# Interface swaps in a nanobody designed against a nitrite reductase small subunit

The target is the nitrite reductase [NAD(P)H] small subunit from a hydrothermal vent metagenome.

Target sequence: MKWYKVCNQADLTIKTSMKVAAGELTIAVFHLTDGRFMAVEDRCPHKDGPLSDGIITGSTVTCPLHNWRINLINGEALPPDCGCVKTFKTKVKEDMVWVEL

Starting nanobody, numbered sequentially along the chain: QVQLQESGGGLVQPGGSLTLSCAASGYIDDIEAMGWFRQAPGKENEGVAAISTVFGGTTYADSVKGRFTISRDNAKDTVYLRMNSLKPEDTAIYYCASRDGIVVNLGRYDYWGQGTQVTVSS

Here is the predicted structure of the unmutated complex.
């Protein structure tokens, strides 16, 4: 596992996300209203919808394809749906958002 | 500090091809994305293409997709912009730029070269 700089935190606006391509892996990095940055695989458990295009509400994202709601803290779909996406550790250091891949 | 040096600009006829080079030197360990931007007279600076030096992913402005190709020489810390099917509207000063961070986009970049002129005569 290795830490990578994603972007300056000022470049990722609150309540938005950024898609990051890392080889075969695509991740979405979200800036939540409480100031946290959360990273998940950018693929909804249902039919691979791009979570980075979803609507952020609190700590959840609503997938644009079929409106599955994914908890960004733990990567789990909210009931009644089930499924999960991989989550990745994040940190802010020296104004940069980092992700562990 | 990072220094960026562009080369390869010049005069070319419409439909022609040209390849630009950008060599990075100095404190290059933190360069994780490089890109090309251009500025035509009287116009704002616009992004053209960018590449990850870590993962190899690329992005292009819609106006150049299918005509331009960005690539990298890992051994020389050099990126290239191969420009095919050139049009008069591609006439501009082309700048190389770099930044840290693995996101590949045509947004904000930290270090800039001096620019190289590309002129496509009608």
């Amino acid at each position: 596992m290795k830490w990578y700089k994603v972007c300056n935190q000022a470049d990722l606006t609150i309540k938005t996300s950024m898609k990051v391509a890392a080889g075969e892996l695509t991740i979405a990095v979200f800036h939540l209203t409480d100031g946290r940055f959360m990273a998940v695989e950018d693929r909804c458990p249902h039919k691979d919808g791009p979570l980075s295009d979803g609507i952020i509400t609190g700590s959840t994202v609503t997938c644009p394809l079929h409106n599955w709601r994914i908890n960004l803290i733990n990567g789990e779909a909210l009931p009644p749906d089930c499924g999960c996406v991989k989550t990745f550790k994040t940190k802010v250091k020296e104004d940069m958002v980092w992700v562990e891949l | 500090q990072v220094q960026l040096q562009e080369s390869g600009g010049g005069l070319v006829q419409p439909g022609g091809s040209l390849t630009l080079s950008c060599a990075a030197s100095g404190y290059i360990d933190d360069i994780e994305a490089m890109g090309w931007f251009r500025q035509a007279p009287g116009k704002e600076n616009e992004g053209v293409a960018a590449i990850s030096t870590v993962f190899g992913g690329t992005t292009y402005a819609d106006s150049v997709k299918g005509r331009f190709t960005i690539s990298r020489d890992n051994a020389k810390d050099t990126v290239y912009l191969r420009m095919n099917s050139l049009k008069p509207e591609d006439t501009a000063i082309y700048y190389c730029a770099s930044r840290d961070g693995i996101v590949v986009n045509l947004g904000r970049y930290d270090y800039w070269g001096q620019g190289t002129q590309v002129t496509v005569s009608s």

All structures here are predictions, and the binding outcomes are computed from their interfaces rather than measured.

## The binder loops around target Tyr4 and Lys5

The starting nanobody serves as the template, and the first mutant carries Asp30Glu, Val54Met and Phe55Leu. Binder Asp30 in CDR1 forms a salt bridge with target Lys5. In CDR2, Val54 and Phe55 rest against target Tyr4, and Phe55 also meets target Ala22. The substitutions greatly reduce predicted affinity. No reliable binding arrangement emerges, so the cause is uncertain, although the hydrophobic fit around target Tyr4 may depend on shape.

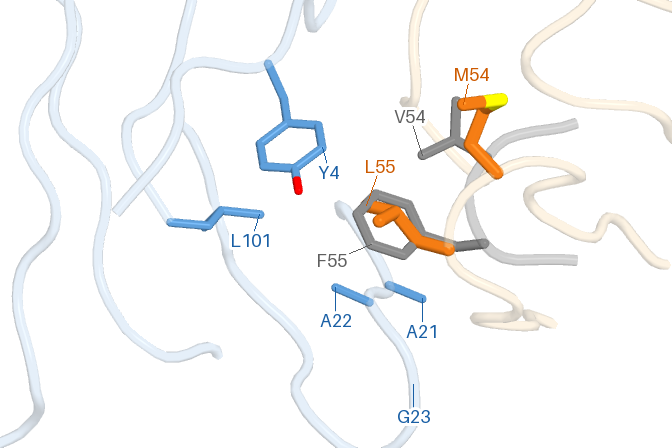
Phe55Leu and Val54Met near target Tyr4 and Ala22, with old side chains gray, new ones orange and target residues blue. Throughout, dashed lines are the polar contacts of just the one model drawn; the text counts only contacts that most of the models share.

Phe55Gln, Asp100Ala and Arg108Glu replace the aromatic ring and two CDR3 residues that form salt bridges, Asp100 with target Lys5 and Arg108 with target Asp11. For this binder, the combination is predicted to hinder binding severely. The mutant cannot be placed with confidence. Losing both charge pairs, and putting an acid where it could repel target Asp11, plausibly contributes.

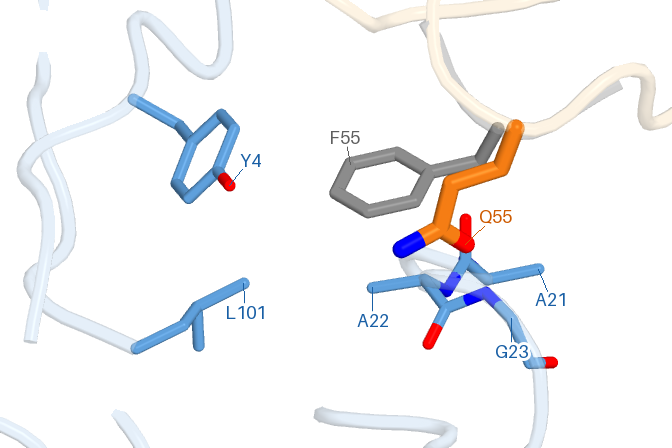
Phe55Gln laid onto the template's pose, near target Tyr4 and Ala22.

The next mutant pairs Ile102Lys with Arg108Leu, removing the partner of target Asp11. Binder Ile102 in CDR3 lies against target Tyr4 and Val20, and its backbone hydrogen bonds to those of target Lys5 and Val6. This variant probably binds far less strongly. Its position is unresolved, but a charged lysine would be expected to suit that nonpolar patch poorly.

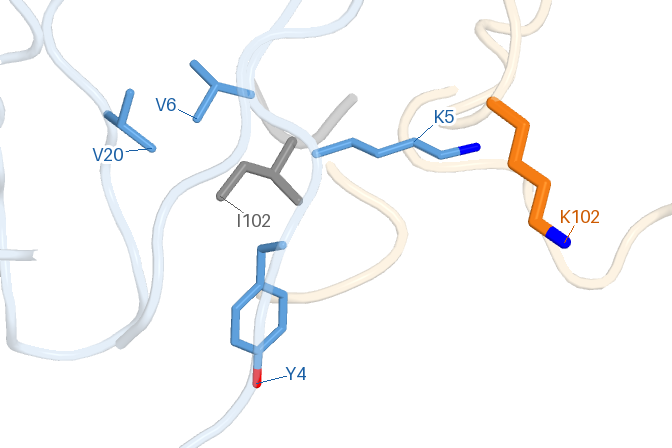
Ile102Lys laid onto the template's pose, near target Tyr4, Lys5, Val6 and Val20.

Phe55Leu returns with Gly101Met and Arg108Lys. Besides the residues facing target Tyr4 and Asp11, this changes a CDR3 glycine that only grazes target Lys5, Val6 and Met96. In the model, the swaps render the binder much less potent at binding the target. No dependable complex forms, leaving the loss unexplained even though position 108 keeps its charge.

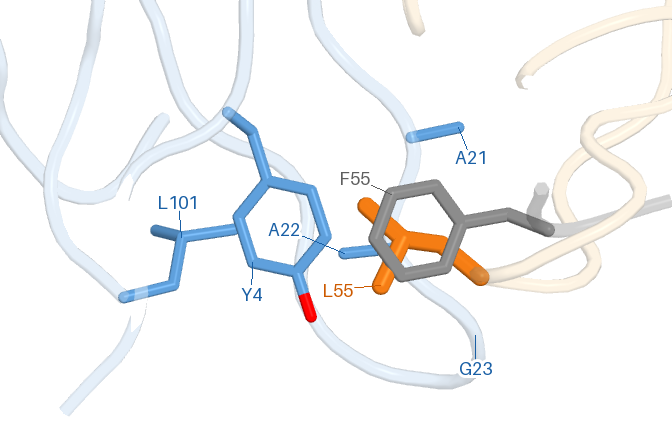
Phe55Leu beside target Tyr4, Ala21, Ala22 and Gly23.

Asp100Tyr and Ile102Glu alter the binder's salt bridge to target Lys5 and its packing against target Tyr4 and Val20. The substitutions sharply reduce predicted affinity, and the binding mode becomes uncertain. Tyrosine cannot balance the lysine's charge, and glutamate is costly to bury, so either could be responsible.

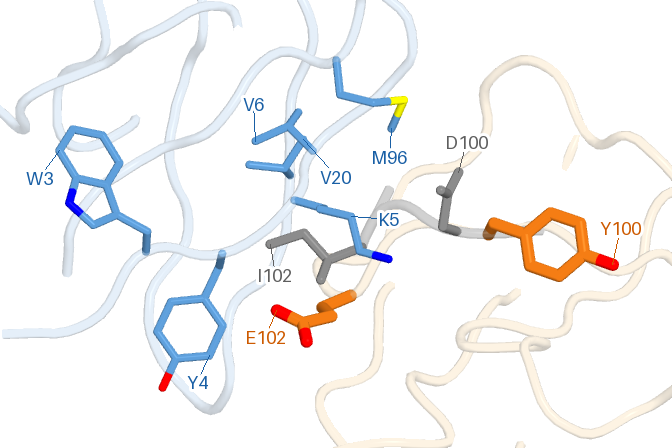
Ile102Glu and Asp100Tyr near target Tyr4, Lys5 and Val20.

## CDR3 and the target strand from Tyr4 to Cys7

Glu32Lys in CDR1 accompanies Gly101Leu. Both original residues make only slight contact with target Lys5, and the glycine also brushes target Val6 and Met96. For this binder, the pair is predicted to help binding, and the mutant becomes the template.

Binder Leu101 now lies along target Lys5, Val6 and Cys7, while Lys32 has no stable partner. Binder Phe55 gains contact with the target's own Leu101. The salt bridge from binder Asp30 disappears, as does the backbone bond between binder Ile102 and target Val6. Added nonpolar contact likely outweighs these losses, although neither swap is tested alone.

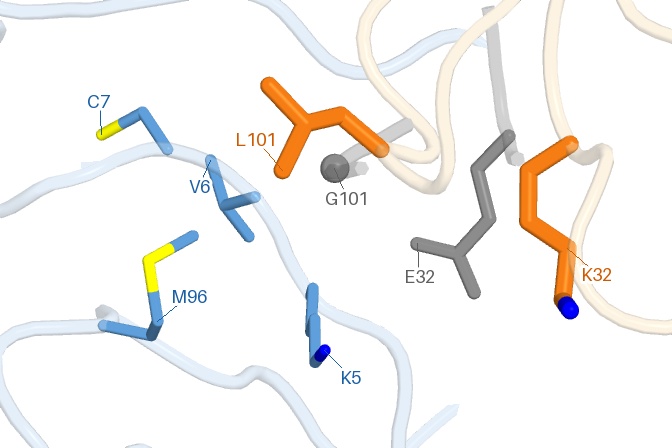
Gly101Leu and Glu32Lys near target Lys5, Val6, Cys7 and Met96.

Asp30Ile, Asp100Pro and Arg108Ser change one residue that no longer engages the target and the two that pair with target Lys5 and Asp11. The variant probably binds much less strongly. Binder Ile30 and Ser108 make no lasting contact, and Pro100 only skims target Lys5. Losing both salt bridges is a likely cause, and proline may also distort CDR3.

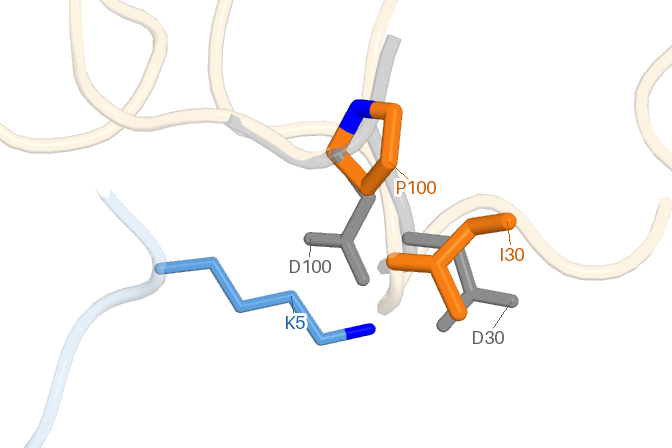
Asp100Pro and Asp30Ile with target Lys5.

Val54Lys and Asp100Ser replace a binder contact with target Tyr4 and the acid opposite target Lys5. Together they are predicted to render the binder far less potent. No trustworthy placement results. The swaps add positive charge and remove negative charge near a target lysine, which could be unfavorable.

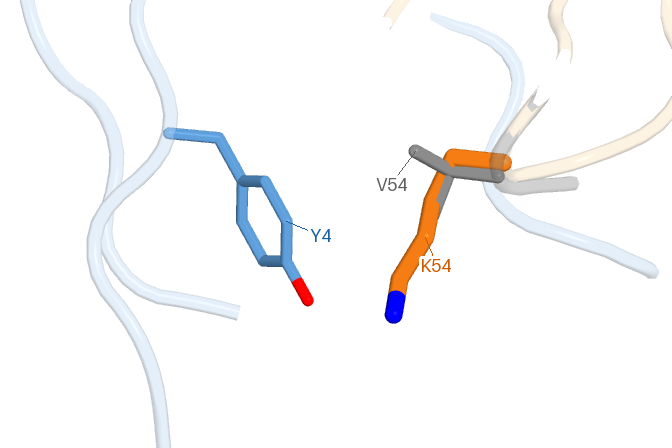
Val54Lys beside target Tyr4.

Asp100Tyr, at the salt bridge to target Lys5, is next combined with Val103Ile. Binder Val103 sits against target Val6 and Met18. The substitutions greatly reduce computed affinity, with no well-defined complex. Because isoleucine is a modest change, the missing acid is the stronger suspect, though crowding at position 103 remains possible.

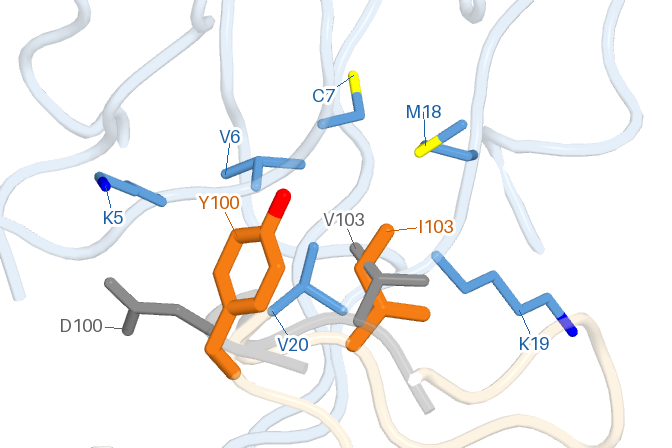
Val103Ile and Asp100Tyr near target Lys5, Val6 and Met18.

## Target Val6 and the segment from Met18 to Gly23

Ser52Asn in CDR2 joins Val103Thr and Val104Thr in CDR3. Of the old residues, only Val103 has steady contacts, with target Val6 and Met18. For this binder, the set is predicted to help binding, and it is carried forward as the template.

Binder Asn52 hydrogen bonds to the backbone of target Ala21. Thr103 keeps valine's packing and bonds to the backbone of target Val6, while Thr104 lightly touches target Ala21. Binder Phe55 also gains a backbone hydrogen bond with target Gly23. Small polar side chains probably suit these exposed backbone groups, but the gain cannot be assigned to one swap.

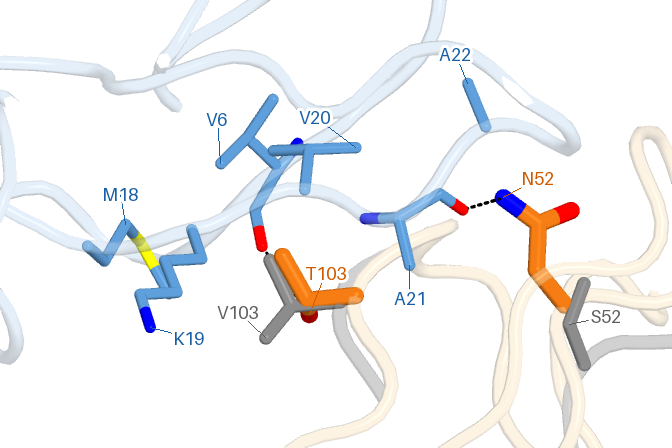
Val103Thr and Ser52Asn near target Val6, Met18 and Ala21.

Asn52Asp, Asp100Asn and Thr104Arg change the binder's hydrogen bond to target Ala21, its salt bridge to target Lys5 and a glancing contact with target Ala21. This variant probably binds far less strongly, and its placement is unreliable. Similar size may not make up for altered chemistry: aspartate lacks asparagine's hydrogen bond donor, and asparagine lacks aspartate's charge.

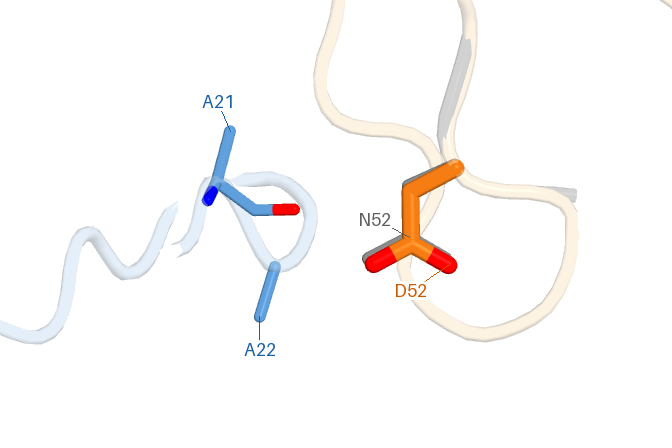
Asn52Asp laid onto the template's pose, near target Ala21 and Ala22.

Gly57Arg is paired with Thr103Val. Binder Gly57 in CDR2 grazes target Ala21 and Gly23, while Thr103 bonds to target Val6 and packs against it and Met18. The swaps render the binder much less potent in the prediction. Arg57 contacts target Ala21 and bonds to the backbone of target Gly23, but binder Asn52 and Phe55 lose their hydrogen bonds. Val103 retains only target Met18. The bulky arginine may displace CDR2, costing more than it adds.

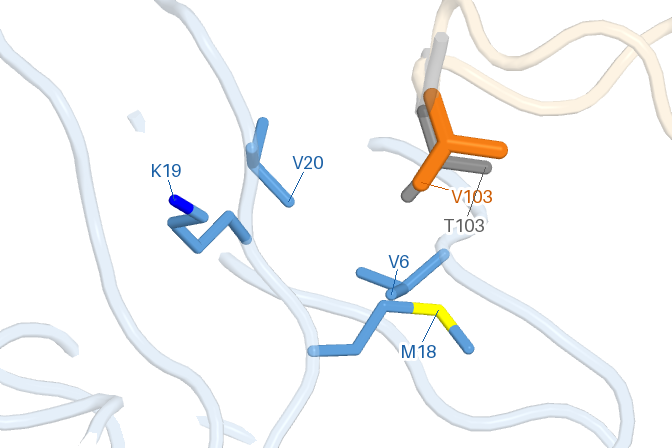
Thr103Val near target Val6, Met18, Lys19 and Val20.

The next swaps are Lys32Arg and Phe55Tyr. In the current template, binder Lys32 leans on target Tyr4, and Phe55 contacts target Tyr4, Ala22 and Leu101 and bonds to the Gly23 backbone. The substitutions are roughly neutral with respect to predicted affinity, and the template is retained. Arg32 still meets target Tyr4, while Tyr55 keeps only target Ala22 and Leu101. The contacts do not explain why those losses cost so little.

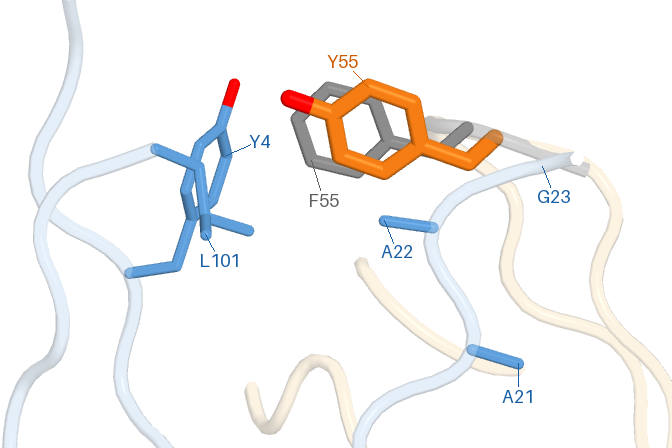
Phe55Tyr near target Tyr4, Ala22, Gly23 and Leu101.

## Target Asp11 and the contacts at Tyr4 and Ala21

Thr104Ser and Arg108Ser shorten the binder residues that brush target Ala21 and pair with target Asp11. For this binder, the pair is predicted to hinder binding. Ser104 keeps the light contact, whereas Ser108 has no stable partner, which points to the lost salt bridge as the likelier cause.

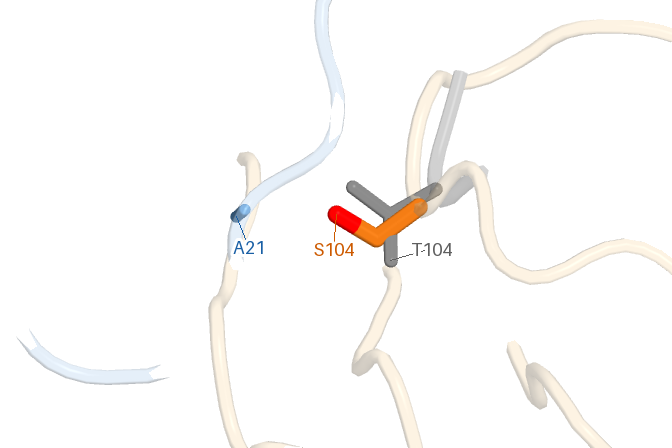
Thr104Ser beside target Ala21.

Val54Ser, Phe55Tyr and Asp100Phe alter two CDR2 residues on target Tyr4 and the acid facing target Lys5. The variant probably binds much less strongly, and no convincing complex is obtained. Since Tyr55 is tolerated alongside Arg32, the changes at positions 54 and 100 more likely account for the loss.

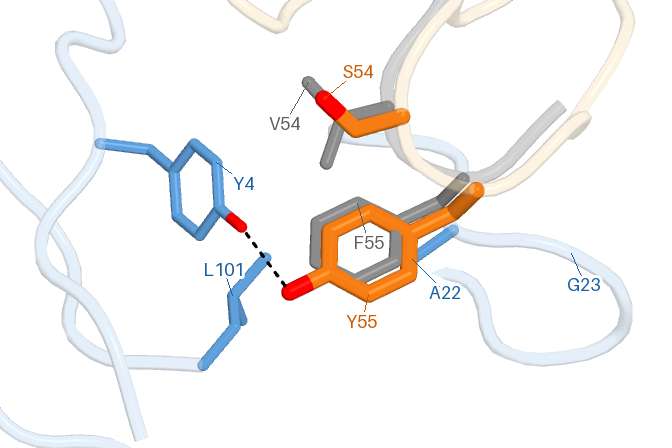
Phe55Tyr and Val54Ser near target Tyr4, Ala22, Gly23 and Leu101.

Val54Gly, Gly57Gln and Arg108Ser affect the binder's packing on target Tyr4, its faint contact with target Ala21 and Gly23, and its salt bridge to target Asp11. They are predicted to render the binder far less potent. Gly54 and Ser108 do not engage the target. Gln57, like arginine before it, meets target Ala21 and bonds to target Gly23, while binder Phe55 loses its own bond there. A long side chain at 57 may trade one bond for another, leaving the other losses uncompensated.

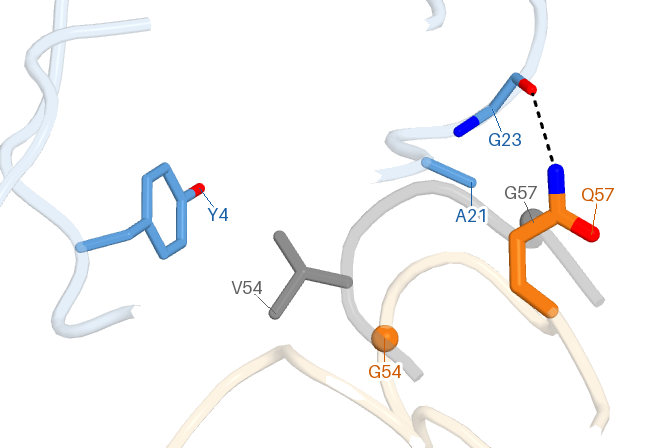
Gly57Gln and Val54Gly near target Tyr4, Ala21 and Gly23.

Lys32Asn and Thr104Val change the binder residues that rest on target Tyr4 and graze target Ala21. The substitutions reduce predicted affinity. Asn32 scarcely reaches the tyrosine, and Val104 has no steady contact. The length shared by lysine and arginine may matter at position 32, although the lost hydroxyl at 104 could also contribute.

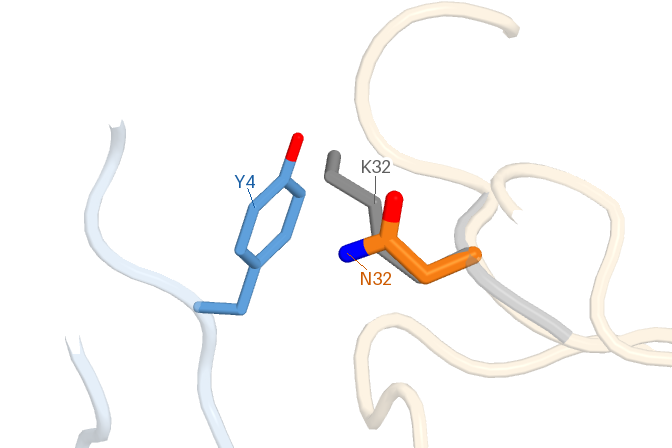
Lys32Asn beside target Tyr4.

Asp100Glu, Thr103Val and Arg108Gln alter both salt bridges, to target Lys5 and Asp11, and the hydrogen bond to target Val6. For this binder, the combination is predicted to hinder binding. Glu100 only brushes target Lys5, Gln108 finds no partner, and Val103 keeps its packing without the hydrogen bond. Binder Ile102 gains contact with target Val6, apparently too little to compensate. Glutamate's failure to form the bridge suggests that length matters as well as charge.

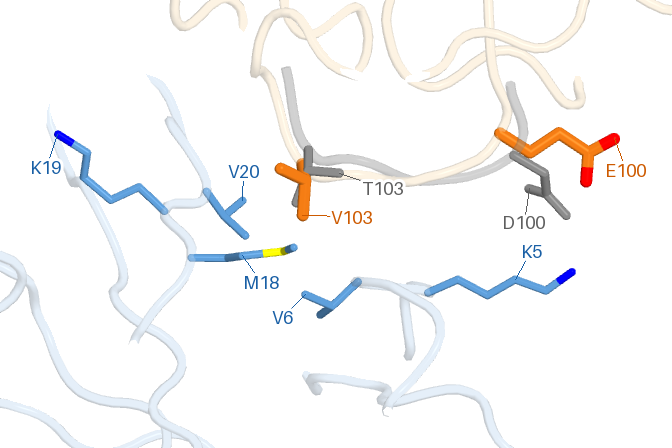
Thr103Val and Asp100Glu near target Lys5, Val6 and Met18.

## The interface as a whole

The best design carries Glu32Lys, Ser52Asn, Gly101Leu, Val103Thr and Val104Thr. It is predicted to bind far better than the starting nanobody, and its modelled interface is moderately confident.

Final sequence: QVQLQESGGGLVQPGGSLTLSCAASGYIDDIKAMGWFRQAPGKENEGVAAINTVFGGTTYADSVKGRFTISRDNAKDTVYLRMNSLKPEDTAIYYCASRDLITTNLGRYDYWGQGTQVTVSS

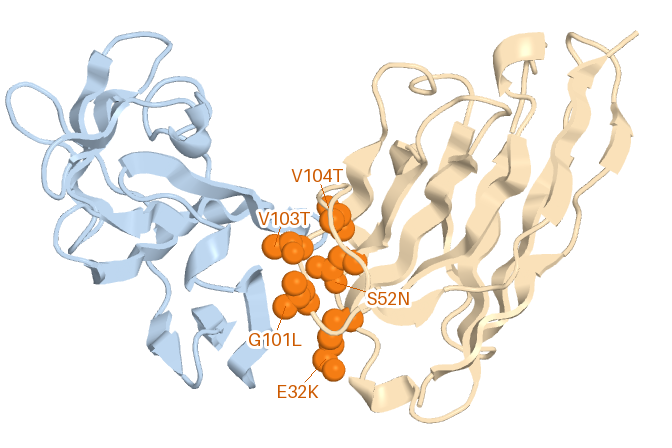
The final complex, with the target pale blue, the binder pale orange and side chains that differ from the start as orange spheres.

The predictions favor a binder that covers the target's strands with nonpolar side chains. Binder Val54, Phe55 and Ile102 gather around target Tyr4, joined by a long lysine or arginine at 32, and binder Leu101 lies along target Lys5 to Cys7. Position 55 appears to suit an aromatic ring. Small polar residues are favored where the target's backbone is accessible, with binder Asn52 at target Ala21 and Thr103 at target Val6.

The models also favor two salt bridges, binder Asp100 to target Lys5 and binder Arg108 to target Asp11. Every mutant that changes either one is predicted to bind less well, though always alongside other swaps. With the same caveat, the predictions argue against charge at binder position 102, replacement of Val54, and long side chains in place of Gly57.